Designing an antibody Fv against formate dehydrogenase from Methylophaga aminisulfidivorans

This site poses a problem of mixed chemistry. Its helices and loops set methionines and aromatic rings among amides and charged side chains, so a binder must cover greasy surface without burying polar groups unpaired. All structures and binding effects described here come from computation, and none has been measured.

The target sequence, possibly one domain of the enzyme, is: MSLNQVETLVKMLNQITANNTAYETNEAAERVANHITRFWARSMKEDLQEYVEAGGDDLSPVSEMAANIVINNMKEKTPATA

The starting Fv is: VH: QVQLQESGPGLVKPSETLSLTCTVSGGSVSSGNYNWGWIRQPPGKGLEWIGSIDSNGVPLYNPSLKSRVTISVDTSKNQFSLKMNSMTAADTAVYYCAREKGYDDDDDDYYPGLPFEYWGQGTLVTVSS VL: QSALTQPPSVSGAPGQRVAISCTGSSANIGMGTAVHWYQQLPRTAPKLLIYGNDKRPSGVPDRFSGSQSGTSASLVITGLQPEDEADYFCQSNDLSLNAYVFGTGTKVTVL

Modelled complex:
Amino acid sequence: MSLNQVETLVKMLNQITANNTAYETNEAAERVANHITRFWARSMKEDLQEYVEAGGDDLSPVSEMAANIVINNMKEKTPATA
Amino acid sequence: QVQLQESGPGLVKPSETLSLTCTVSGGSVSSGNYNWGWIRQPPGKGLEWIGSIDSNGVPLYNPSLKSRVTISVDTSKNQFSLKMNSMTAADTAVYYCAREKGYDDDDDDYYPGLPFEYWGQGTLVTVSS
Amino acid sequence: QSALTQPPSVSGAPGQRVAISCTGSSANIGMGTAVHWYQQLPRTAPKLLIYGNDKRPSGVPDRFSGSQSGTSASLVITGLQPEDEADYFCQSNDLSLNAYVFGTGTKVTVL
């Protein structure tokens, strides 16, 4: 994972949350987390998890809430394998 | 198999609001993990992304247009829509609706920024008095 | 203003190779955002031709190929055919403008 890729993810997440200021904070975070869970590639979500768990601090408050929801969903999900 | 069709007025007076609708067939605006976009093209010129919206109503707008654009989804009609306020002659363009290709769980490619996979035929909107 | 620059036109004879550059910046292609390419035949909607820098959707002939390096991307057409005469646009995500951005467009003429 390059620094450019991590910086890109952080900027994208902050952009998405900035488009959702019409909602209350908890609802905005849940809506954005659902978007990321459904629309981001697995490797992007894994890189976001690594960034947050390493103590990354360039996420807005709503973005950090959304990221934590995504990360919790990943920890609960184990795909069935053939 | 998914088809998109723009509808709305072809002529808008200056300062008025453009309202366009995209009707989706062969698929559902509310099912699947897709974003739905609006793109415009002034005659003889290039393409400009206006904004996109996901199936749950989470929007992303081009900041250059954000102050006067609203995109919405109507799941009961299987449609998504564009409203653009304060139209001027510079807004004369062909307006396209499109579906963005989504990331899926099996896609290991890392490419922020989604392509527009299916496009409507486009509708010309002329802004003239 | 467009963040991605393309040559206004390129031309070639049938069977020849043409290449179309898409020049971006550190705010878009240089940040690792993917480049997508569209073909627009006269008086029609754009059609997705290449996505994710180098992937072809089903139905796109393998004589179309894409690549990306640094802050630029390239679309190559080998074995040029008369039906390839069209406008071609690149697209990427610009993280400074907070927008999807398209290239200025390139007209391919088949001689």
């Amino acid at each position: 994972m390059s620094l450019n890729q991590v910086e890109t993810l952080v900027k994208m997440l902050n952009q998405i949350t900035a488009n959702n200021t019409a909602y209350e904070t908890n609802e905005a975070a849940e809506r954005v987390a659902n978007h990321i869970t459904r629309f981001w590639a697995r490797s992007m979500k894994e890189d976001l998890q690594e960034y947050v768990e390493a103590g990354g601090d360039d996420l807005s408050p709503v973005s950090e809430m959304a990221a934590n929801i995504v990360i919790n969903n990943m920890k609960e999900k184990t795909p069935a394998t053939a | 198999q998914v088809q998109l069709q723009e509808s709305g007025p072809g002529l808008v007076k200056p300062s008025e609001t453009l309202s366009l609708t995209c009707t989706v067939s062969g698929g559902s605006v509310s099912s699947g993990n897709y974003n739905w976009g609006w793109i415009r093209q002034p005659p003889g010129k290039g393409l400009e992304w206006i904004g996109s919206i996901d199936s749950n109503g989470v929007p992303l707008y081009n900041p250059s247009l954000k102050s006067r654009v609203t995109i919405s989804v109507d799941t009961s009609k299987n449609q998504f829509s564009l409203k653009m306020n304060s139209m001027t002659a510079a807004d004369t363009a062909v307006y396209y609706c499109a579906r963005e290709k989504g990331y899926d769980d099996d896609d290991d490619d890392y490419y922020p920024g989604l392509p527009f996979e299916y496009w409507g035929q486009g509708t010309l909107v002329t802004v003239s008095s | 203003q467009s963040a991605l620059t393309q040559p206004p036109s390129v031309s070639g004879a049938p069977g020849q190779r043409v290449a179309i550059s898409c020049t971006g910046s550190s705010a878009n292609i240089g940040m690792g955002t993917a480049v997508h390419w569209y073909q627009q035949l006269p008086r029609t909607a754009p059609k997705l031709l290449i996505y994710g820098n180098d992937k072809r959707p089903s139905g796109v002939p393998d004589r179309f190929s894409g690549s990306q390096s640094g802050t630029s991307a390239s679309l190559v057409i080998t074995g040029l055919q008369p039906e390839d005469e069209a406008d071609y646009f690149c697209q990427s995500n610009d993280l400074s403008l907070n927008a999807y951005v398209f290239g200025t467009g390139t007209k391919v003429t088949v001689l």

The prefixes H: and L: mark the binder's heavy and light chains, and unprefixed residues belong to the target. Numbering is sequential along each chain and follows no antibody scheme. The starting design, which has no reliably modelled binding mode, is the first running best.

With H:N33E/H:N35L/H:D54Y/H:Y110M in place, the binder is predicted to bind worse. The substitutions span all three heavy-chain CDRs, but neither design settles into a dependable pose, so contacts cannot explain the result.

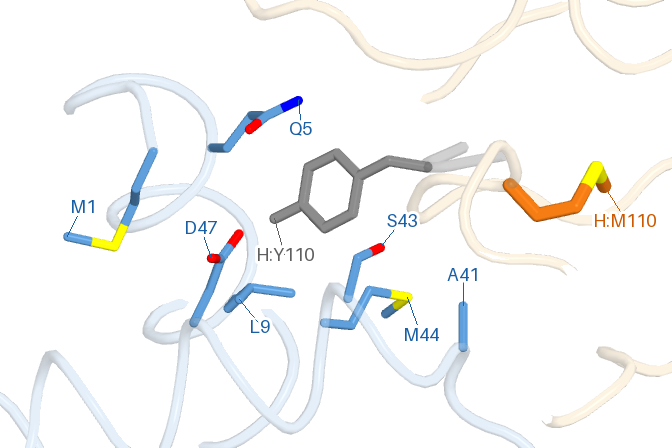
H:Y110M near target Q5, L9, S43 and M44, with the old side chain gray, the new one orange and target residues blue, as in all close-ups. The close-ups each come from a single predicted structure, whose polar contacts are dashed; the text goes by what most predictions agree on, which may be fewer bonds.

For H:N35L/L:N93F, the predicted outcome is a large gain of affinity. A defined pose emerges, with H:L35 in CDR-H1 against F39 and L:F93 in CDR-L3 against M12. Replacing two amides with hydrophobic groups plausibly suits these nonpolar partners. H:N35L also appeared in the first variant, so it does not guarantee a gain. The pair becomes the running best.

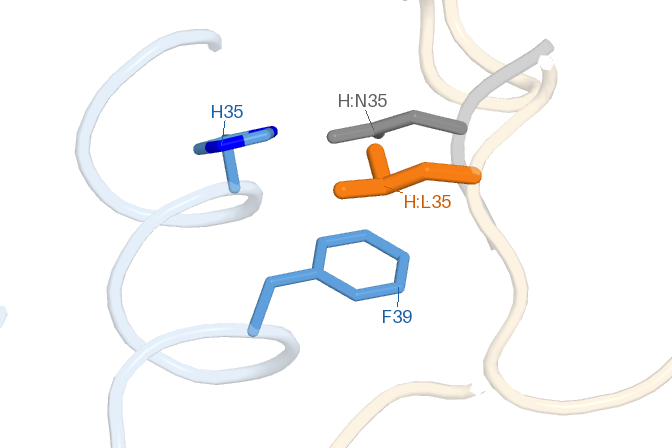
H:N35L beside target H35 and F39.

The H:P59K/L:G30N/L:G32R variant has stronger predicted binding than the running best and replaces it. In CDR-H2, H:K59 exchanges proline's packing and backbone hydrogen bond at N19 for a backbone bond with N20. Nearby, H:G57 gains a backbone bond with Y23 and H:V58 packs against V32. In CDR-L1, L:N30 makes no lasting contact and L:R32 grazes Q5, S43 and D47. A better-seated CDR-H2 may outweigh the contacts lost between H:Y111 and L9 and between L:M31 and Q5.

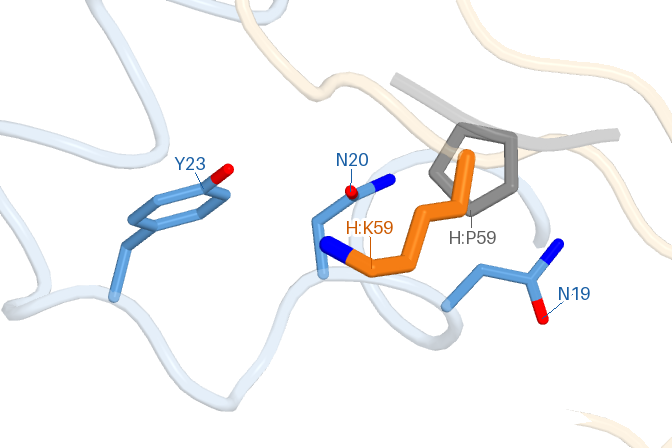
H:P59K with target N19, N20 and Y23.

With H:L35M/H:G57S, the binder is expected to bind worse. Methionine reaches H35 and F39 as leucine did, but serine loses glycine's backbone bond with Y23. H:V58 also leaves V32, although H:Y111 regains L9. The CDR-H2 turn may need glycine's conformational freedom, though neither substitution is tested alone.

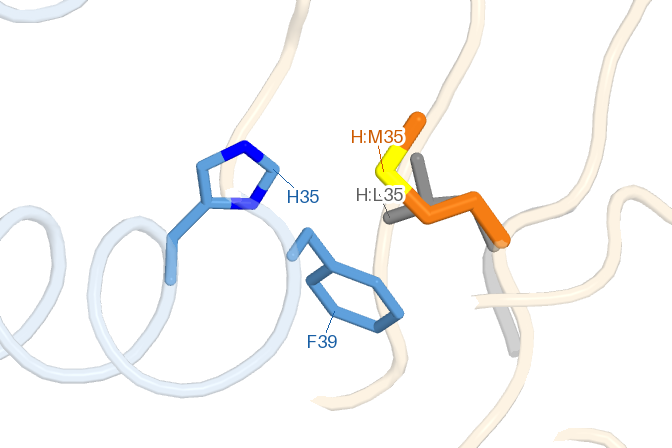
H:L35M against target H35 and F39.

For H:Y34D/H:L60V/L:L95F, the prediction is a loss of affinity. H:34 only brushes F39 with either residue. The shorter H:V60 keeps I16 but no longer reaches H35, which H:L35 also loses. L:F95 adds contacts with Q5 and T8, yet the backbone bonds from H:G57 to Y23 and L:S96 to K11 disappear. Thinner packing around H35 is one likely cost.

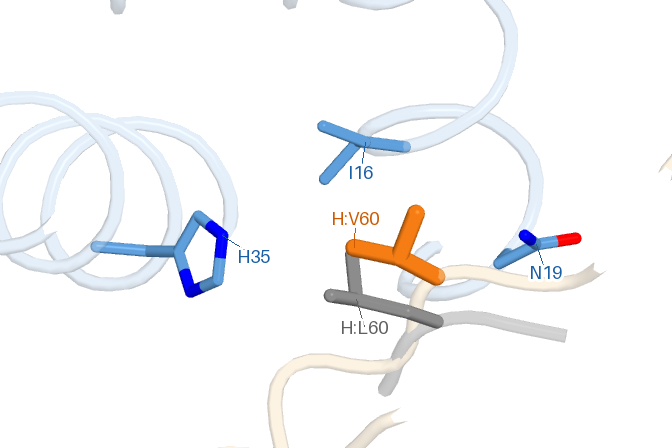
H:L60V with target I16, N19 and H35.

The modelled binding of H:K59H/H:Y61N/H:Y110W is weaker than that of the running best. H:H59 shifts from N20 to N19, while the small H:N61 gives up tyrosine's packing on N19. H:110 stays peripheral in CDR-H3. Hydrogen bonds from H:G57 to Y23 and H:K66 to N19 are lost, suggesting a loosened CDR-H2 edge that new contacts at L9 and T8 do not offset.

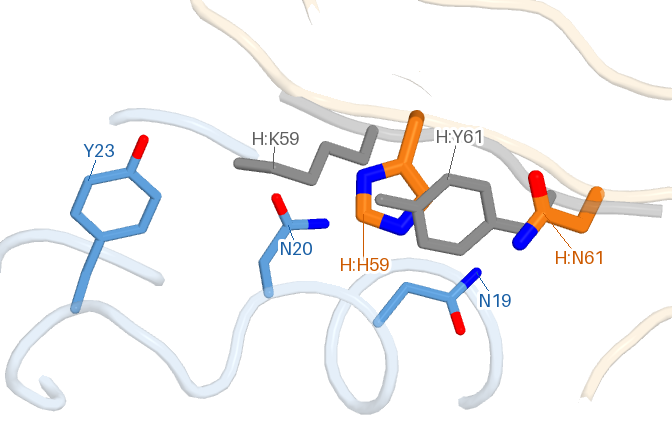
H:K59H/H:Y61N beside target N19, N20 and Y23.

With H:Y34H/H:S55D/L:L95G/L:N98S, the binder is predicted to bind better, and all four are carried forward. H:D55 turns a hydrogen bond with R38 into a salt bridge, a natural match for arginine. L:S98 gives up packing on M12 and Q15 but adds a backbone bond to its hydrogen bonding with Q15. L:G95 relinquishes packing on T8, and H:H34 still only brushes F39. Better polar pairing or relieved crowding in CDR-L3 could explain the gain.

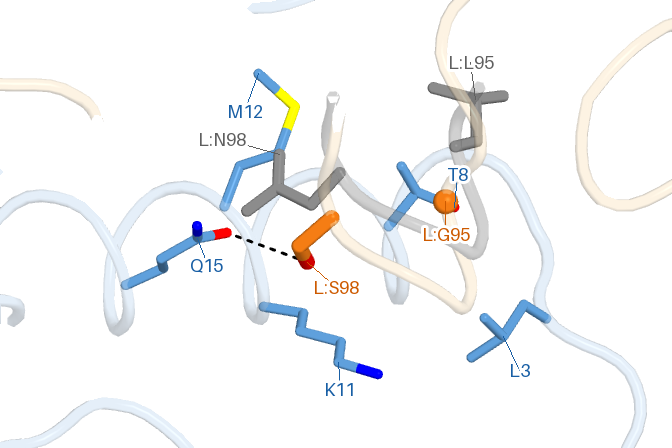
L:N98S/L:L95G with target T8, K11, M12 and Q15.

For H:Y61F/H:D106S/L:G95V, the computed outcome is reduced affinity. H:F61 still covers N19, but the backbone hydrogen bond with Q15 goes. In CDR-H3, H:S106 cannot replace aspartate's salt bridge with R42. L:V95 restores packing on T8, which apparently does not repay the two polar losses.

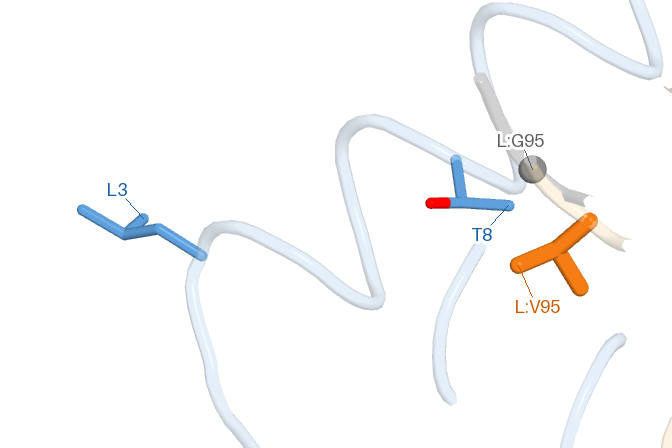
L:G95V near target L3 and T8.

H:Y103H/H:P112G has predicted binding on par with the running best, which stays. The smaller H:H103 keeps A41 but loses F39 and W40, and H:G112 retains little of proline's packing on M12 and M44. L:R32 gains a hydrogen bond to Q5. These CDR-H3 packing contacts seem to matter less than their hydrophobic partners would suggest.

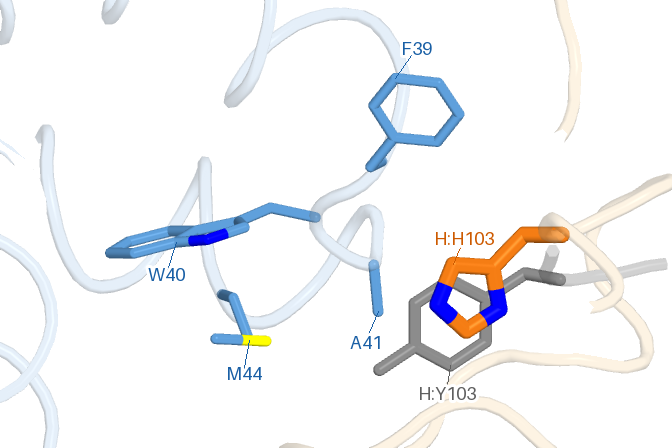
H:Y103H beside target F39, W40 and A41.

With H:L60M/H:Y111S, the binder is expected to bind about the same. Methionine spans I16 and H35 as leucine does, consistent with a need for reach at H:60. H:S111 keeps M44 but sheds tyrosine's packing on Q5, L9 and S43 and its hydrogen bond to D47. The contacts do not explain why this costs so little.

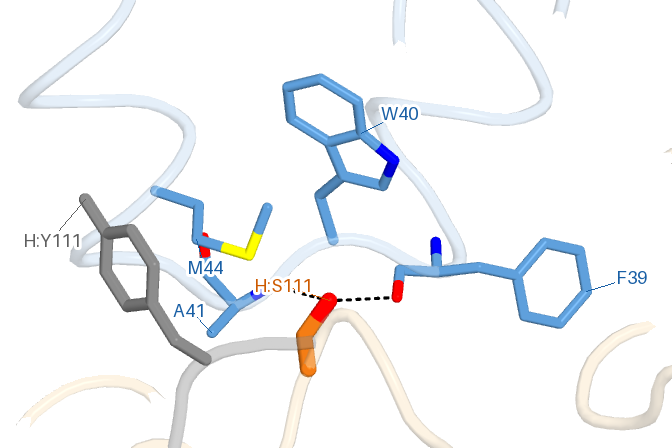
H:Y111S near target W40, A41 and M44, with the old binder laid onto the new pose.

For H:G32F/H:H34L/H:D109S/L:S98W, the predicted outcome is a large loss of affinity. H:F32 loses glycine's faint contact with R38 and F39, and H:L34 stays marginal. H:S109 abandons aspartate's hydrogen bonds to the R42 and S43 backbone, along with its other S43 contacts. L:W98 trades hydrogen bonds with Q15 for broad packing from T8 to Q15. The vanished H:D109 network is a leading suspect, though it is not isolated.

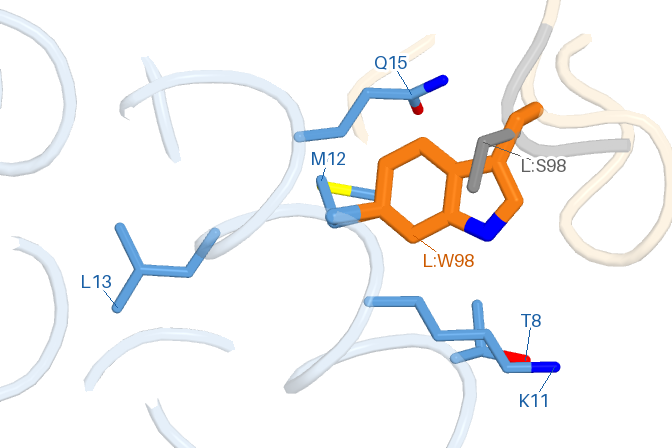
L:S98W against target T8, K11, M12 and Q15.

The H:G32N/L:R32Y/L:S98T variant matches the running best in predicted binding. H:N32 adds a backbone bond with R38, L:Y32 keeps Q5 but loses the D47 salt bridge, and L:T98 packs against K11 and Q15 in place of hydrogen bonding. Unless the new bond compensates, both light-chain polar interactions look dispensable.

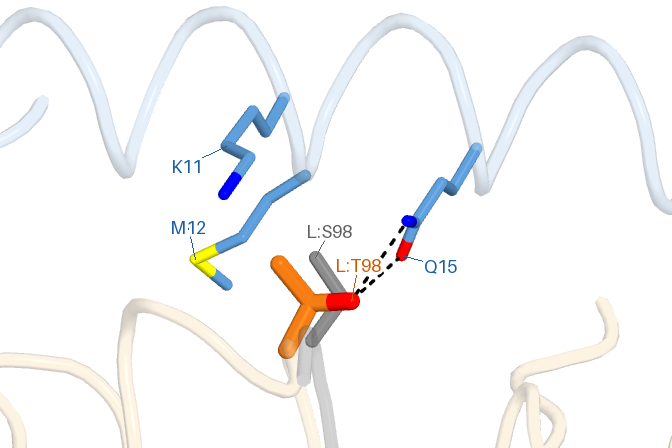
L:S98T with target K11, M12 and Q15.

With H:Y103T/L:S96E, the binder is again modelled to bind about the same. Threonine leaves F39, W40 and A41 and only skims R38, further evidence that the ring is optional. L:E96 keeps the backbone bond with K11 without forming a salt bridge to it.

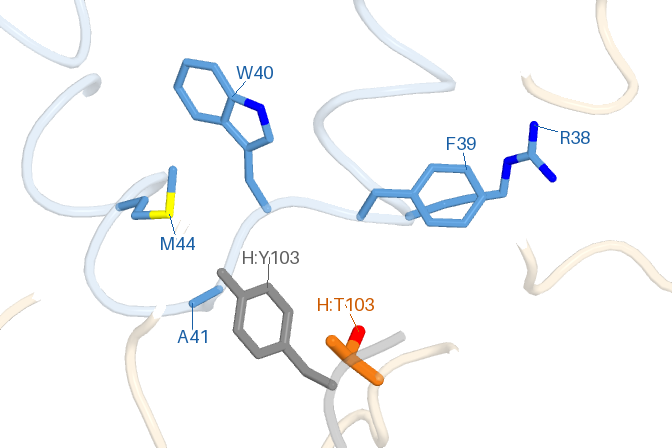
H:Y103T near target R38, F39, W40 and A41.

For H:Y111N/H:P112T, the prediction is essentially no change in affinity. Asparagine reduces tyrosine's extensive contacts to light touches on A41 and M44, while threonine keeps M12 but loses M44. This end of CDR-H3 again appears permissive.

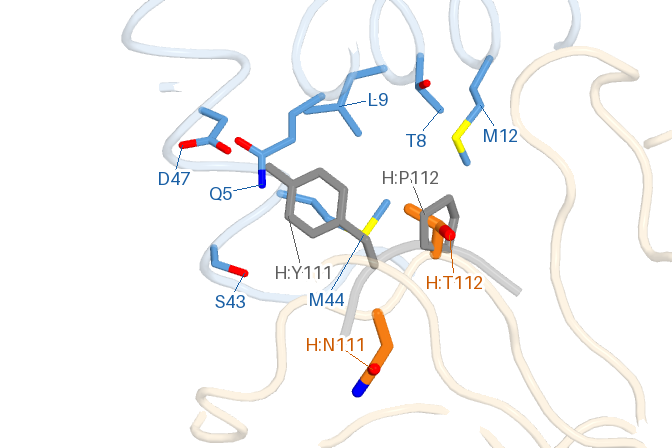
H:Y111N/H:P112T with target Q5, L9, M12, M44 and D47.

The computed binding of H:L60F/H:Y103R/L:S98N is level with the running best. Phenylalanine still bridges I16 and H35. H:R103 packs against W40 and A41 and hydrogen-bonds to the F39 backbone, while H:D54 loses its packing on F39. L:N98 keeps the Q15 bonds and adds one to the K11 backbone. This neutral reversion suggests that L:N98S did not drive the earlier gain.

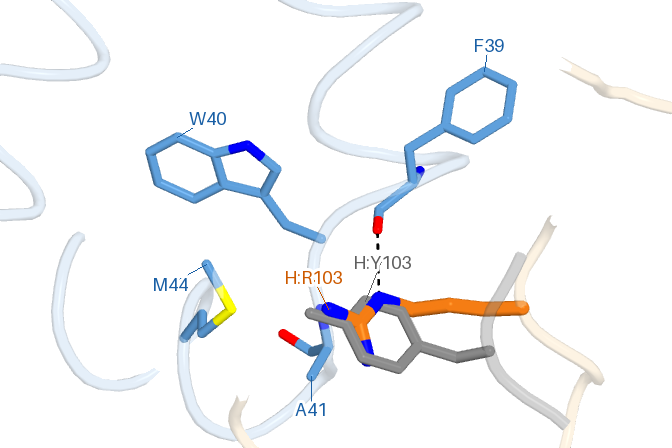
H:Y103R beside target F39, W40 and A41.

With H:L35Y/H:D106G/L:R32M/L:S96G, the binder is predicted to bind far worse. H:Y35 keeps H35 but loses F39, and H:L60 slips off H35. The salt bridges with R42 and D47 and the backbone bond with K11 all go, and new H:N33 contacts with R38 and F39 do not rescue binding. Since losing the D47 bridge was tolerated before, disturbed packing at H:35 and the missing H:106 charge are likelier causes.

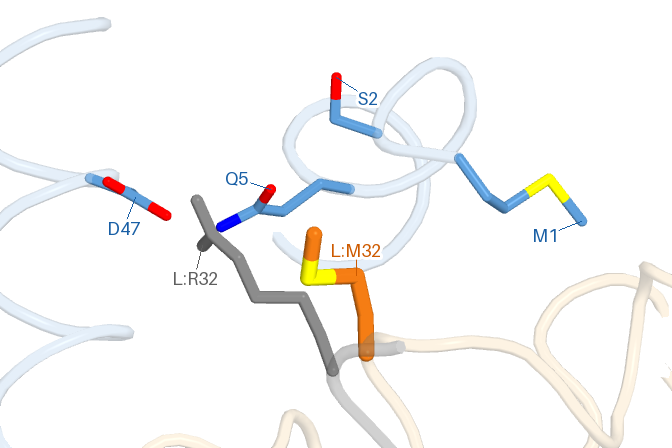
L:R32M near target Q5 and D47.

For H:D55L/H:Y103R/L:S98Y, the expected outcome is little change in affinity. Leucine forfeits the R38 salt bridge, and H:R103 engages F39. L:Y98 packs against M12, Q15 and I16 and hydrogen-bonds to W40. Elsewhere, H:V58 loses V32 and H:L60 loses H35, while H:N33, H:K59 and H:K66 gain contacts. Gains may balance losses here, and a large aromatic at L:98 is evidently not harmful in itself.

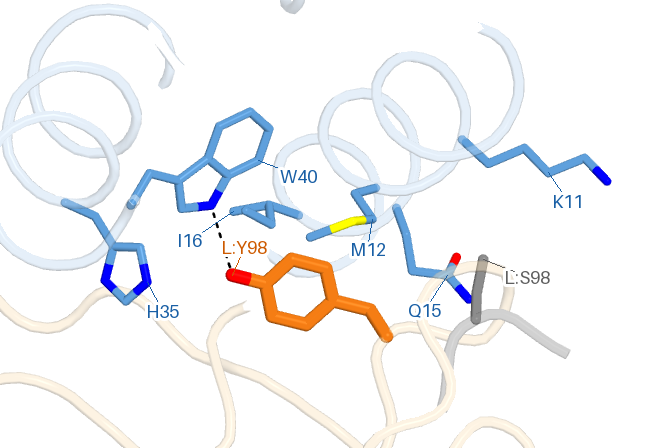
L:S98Y among target M12, Q15, I16 and W40.

H:H34Q/H:V58D/H:Y61S/H:Y111H has far weaker predicted binding than the running best, and no dependable pose remains. Valine had packed against R31, V32 and H35, where a carboxylate may be costly to bury. Serine removes the ring that covered N19. Because H:34 makes little contact and H:111 has tolerated substitution, the CDR-H2 changes are the more probable culprits.

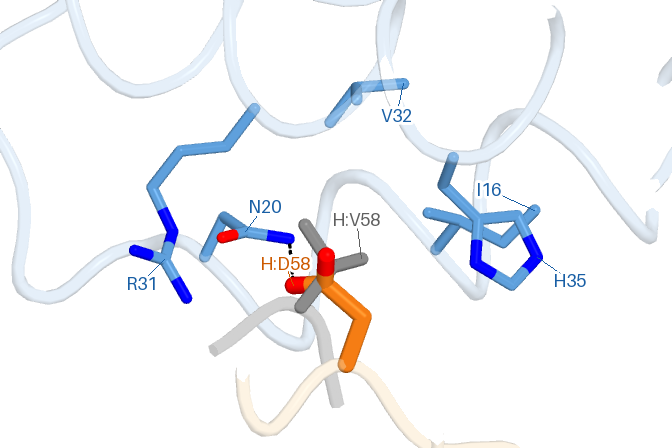
H:V58D with target R31, V32 and H35.

The best design overall is the H:Y34H/H:S55D/L:L95G/L:N98S variant, which inherits H:N35L/L:N93F and H:P59K/L:G30N/L:G32R. It has a confidently modelled interface and is predicted to bind far better than the start.

Its sequence is: VH: QVQLQESGPGLVKPSETLSLTCTVSGGSVSSGNHLWGWIRQPPGKGLEWIGSIDDNGVKLYNPSLKSRVTISVDTSKNQFSLKMNSMTAADTAVYYCAREKGYDDDDDDYYPGLPFEYWGQGTLVTVSS VL: QSALTQPPSVSGAPGQRVAISCTGSSANINMRTAVHWYQQLPRTAPKLLIYGNDKRPSGVPDRFSGSQSGTSASLVITGLQPEDEADYFCQSFDGSLSAYVFGTGTKVTVL

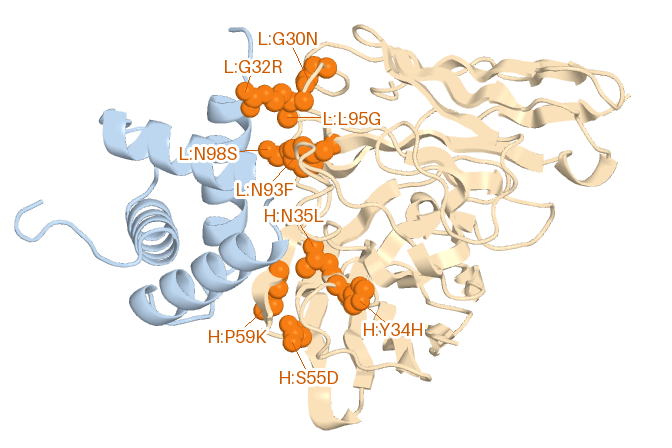
The final complex, with the target pale blue, the binder pale orange and side chains that differ from the start as orange spheres.

The predictions favor a hydrophobic core with polar anchors, though each assignment is inferred from combined substitutions. The core uses leucine at H:35 against H35 and F39, phenylalanine at L:93 against T8 and M12, valine at H:58 against V32, and a long nonpolar side chain at H:60 reaching I16 and H35. Around it, the models favor glycine at H:57, lysine at H:59, tyrosine at H:61 and glycine at L:95. Aspartates at H:106 and H:109 hold R42 and S43, while H:D54 and the more replaceable H:D55 pair with R38.

H:103, H:111, H:112, L:32 and L:98 accept varied side chains with little predicted effect. The changes to avoid are those that recur in, or most plausibly explain, predicted losses: removing the CDR-H3 aspartates at H:106 or H:109, replacing H:L35 or H:Y61, shortening H:60, or putting a charge at H:58.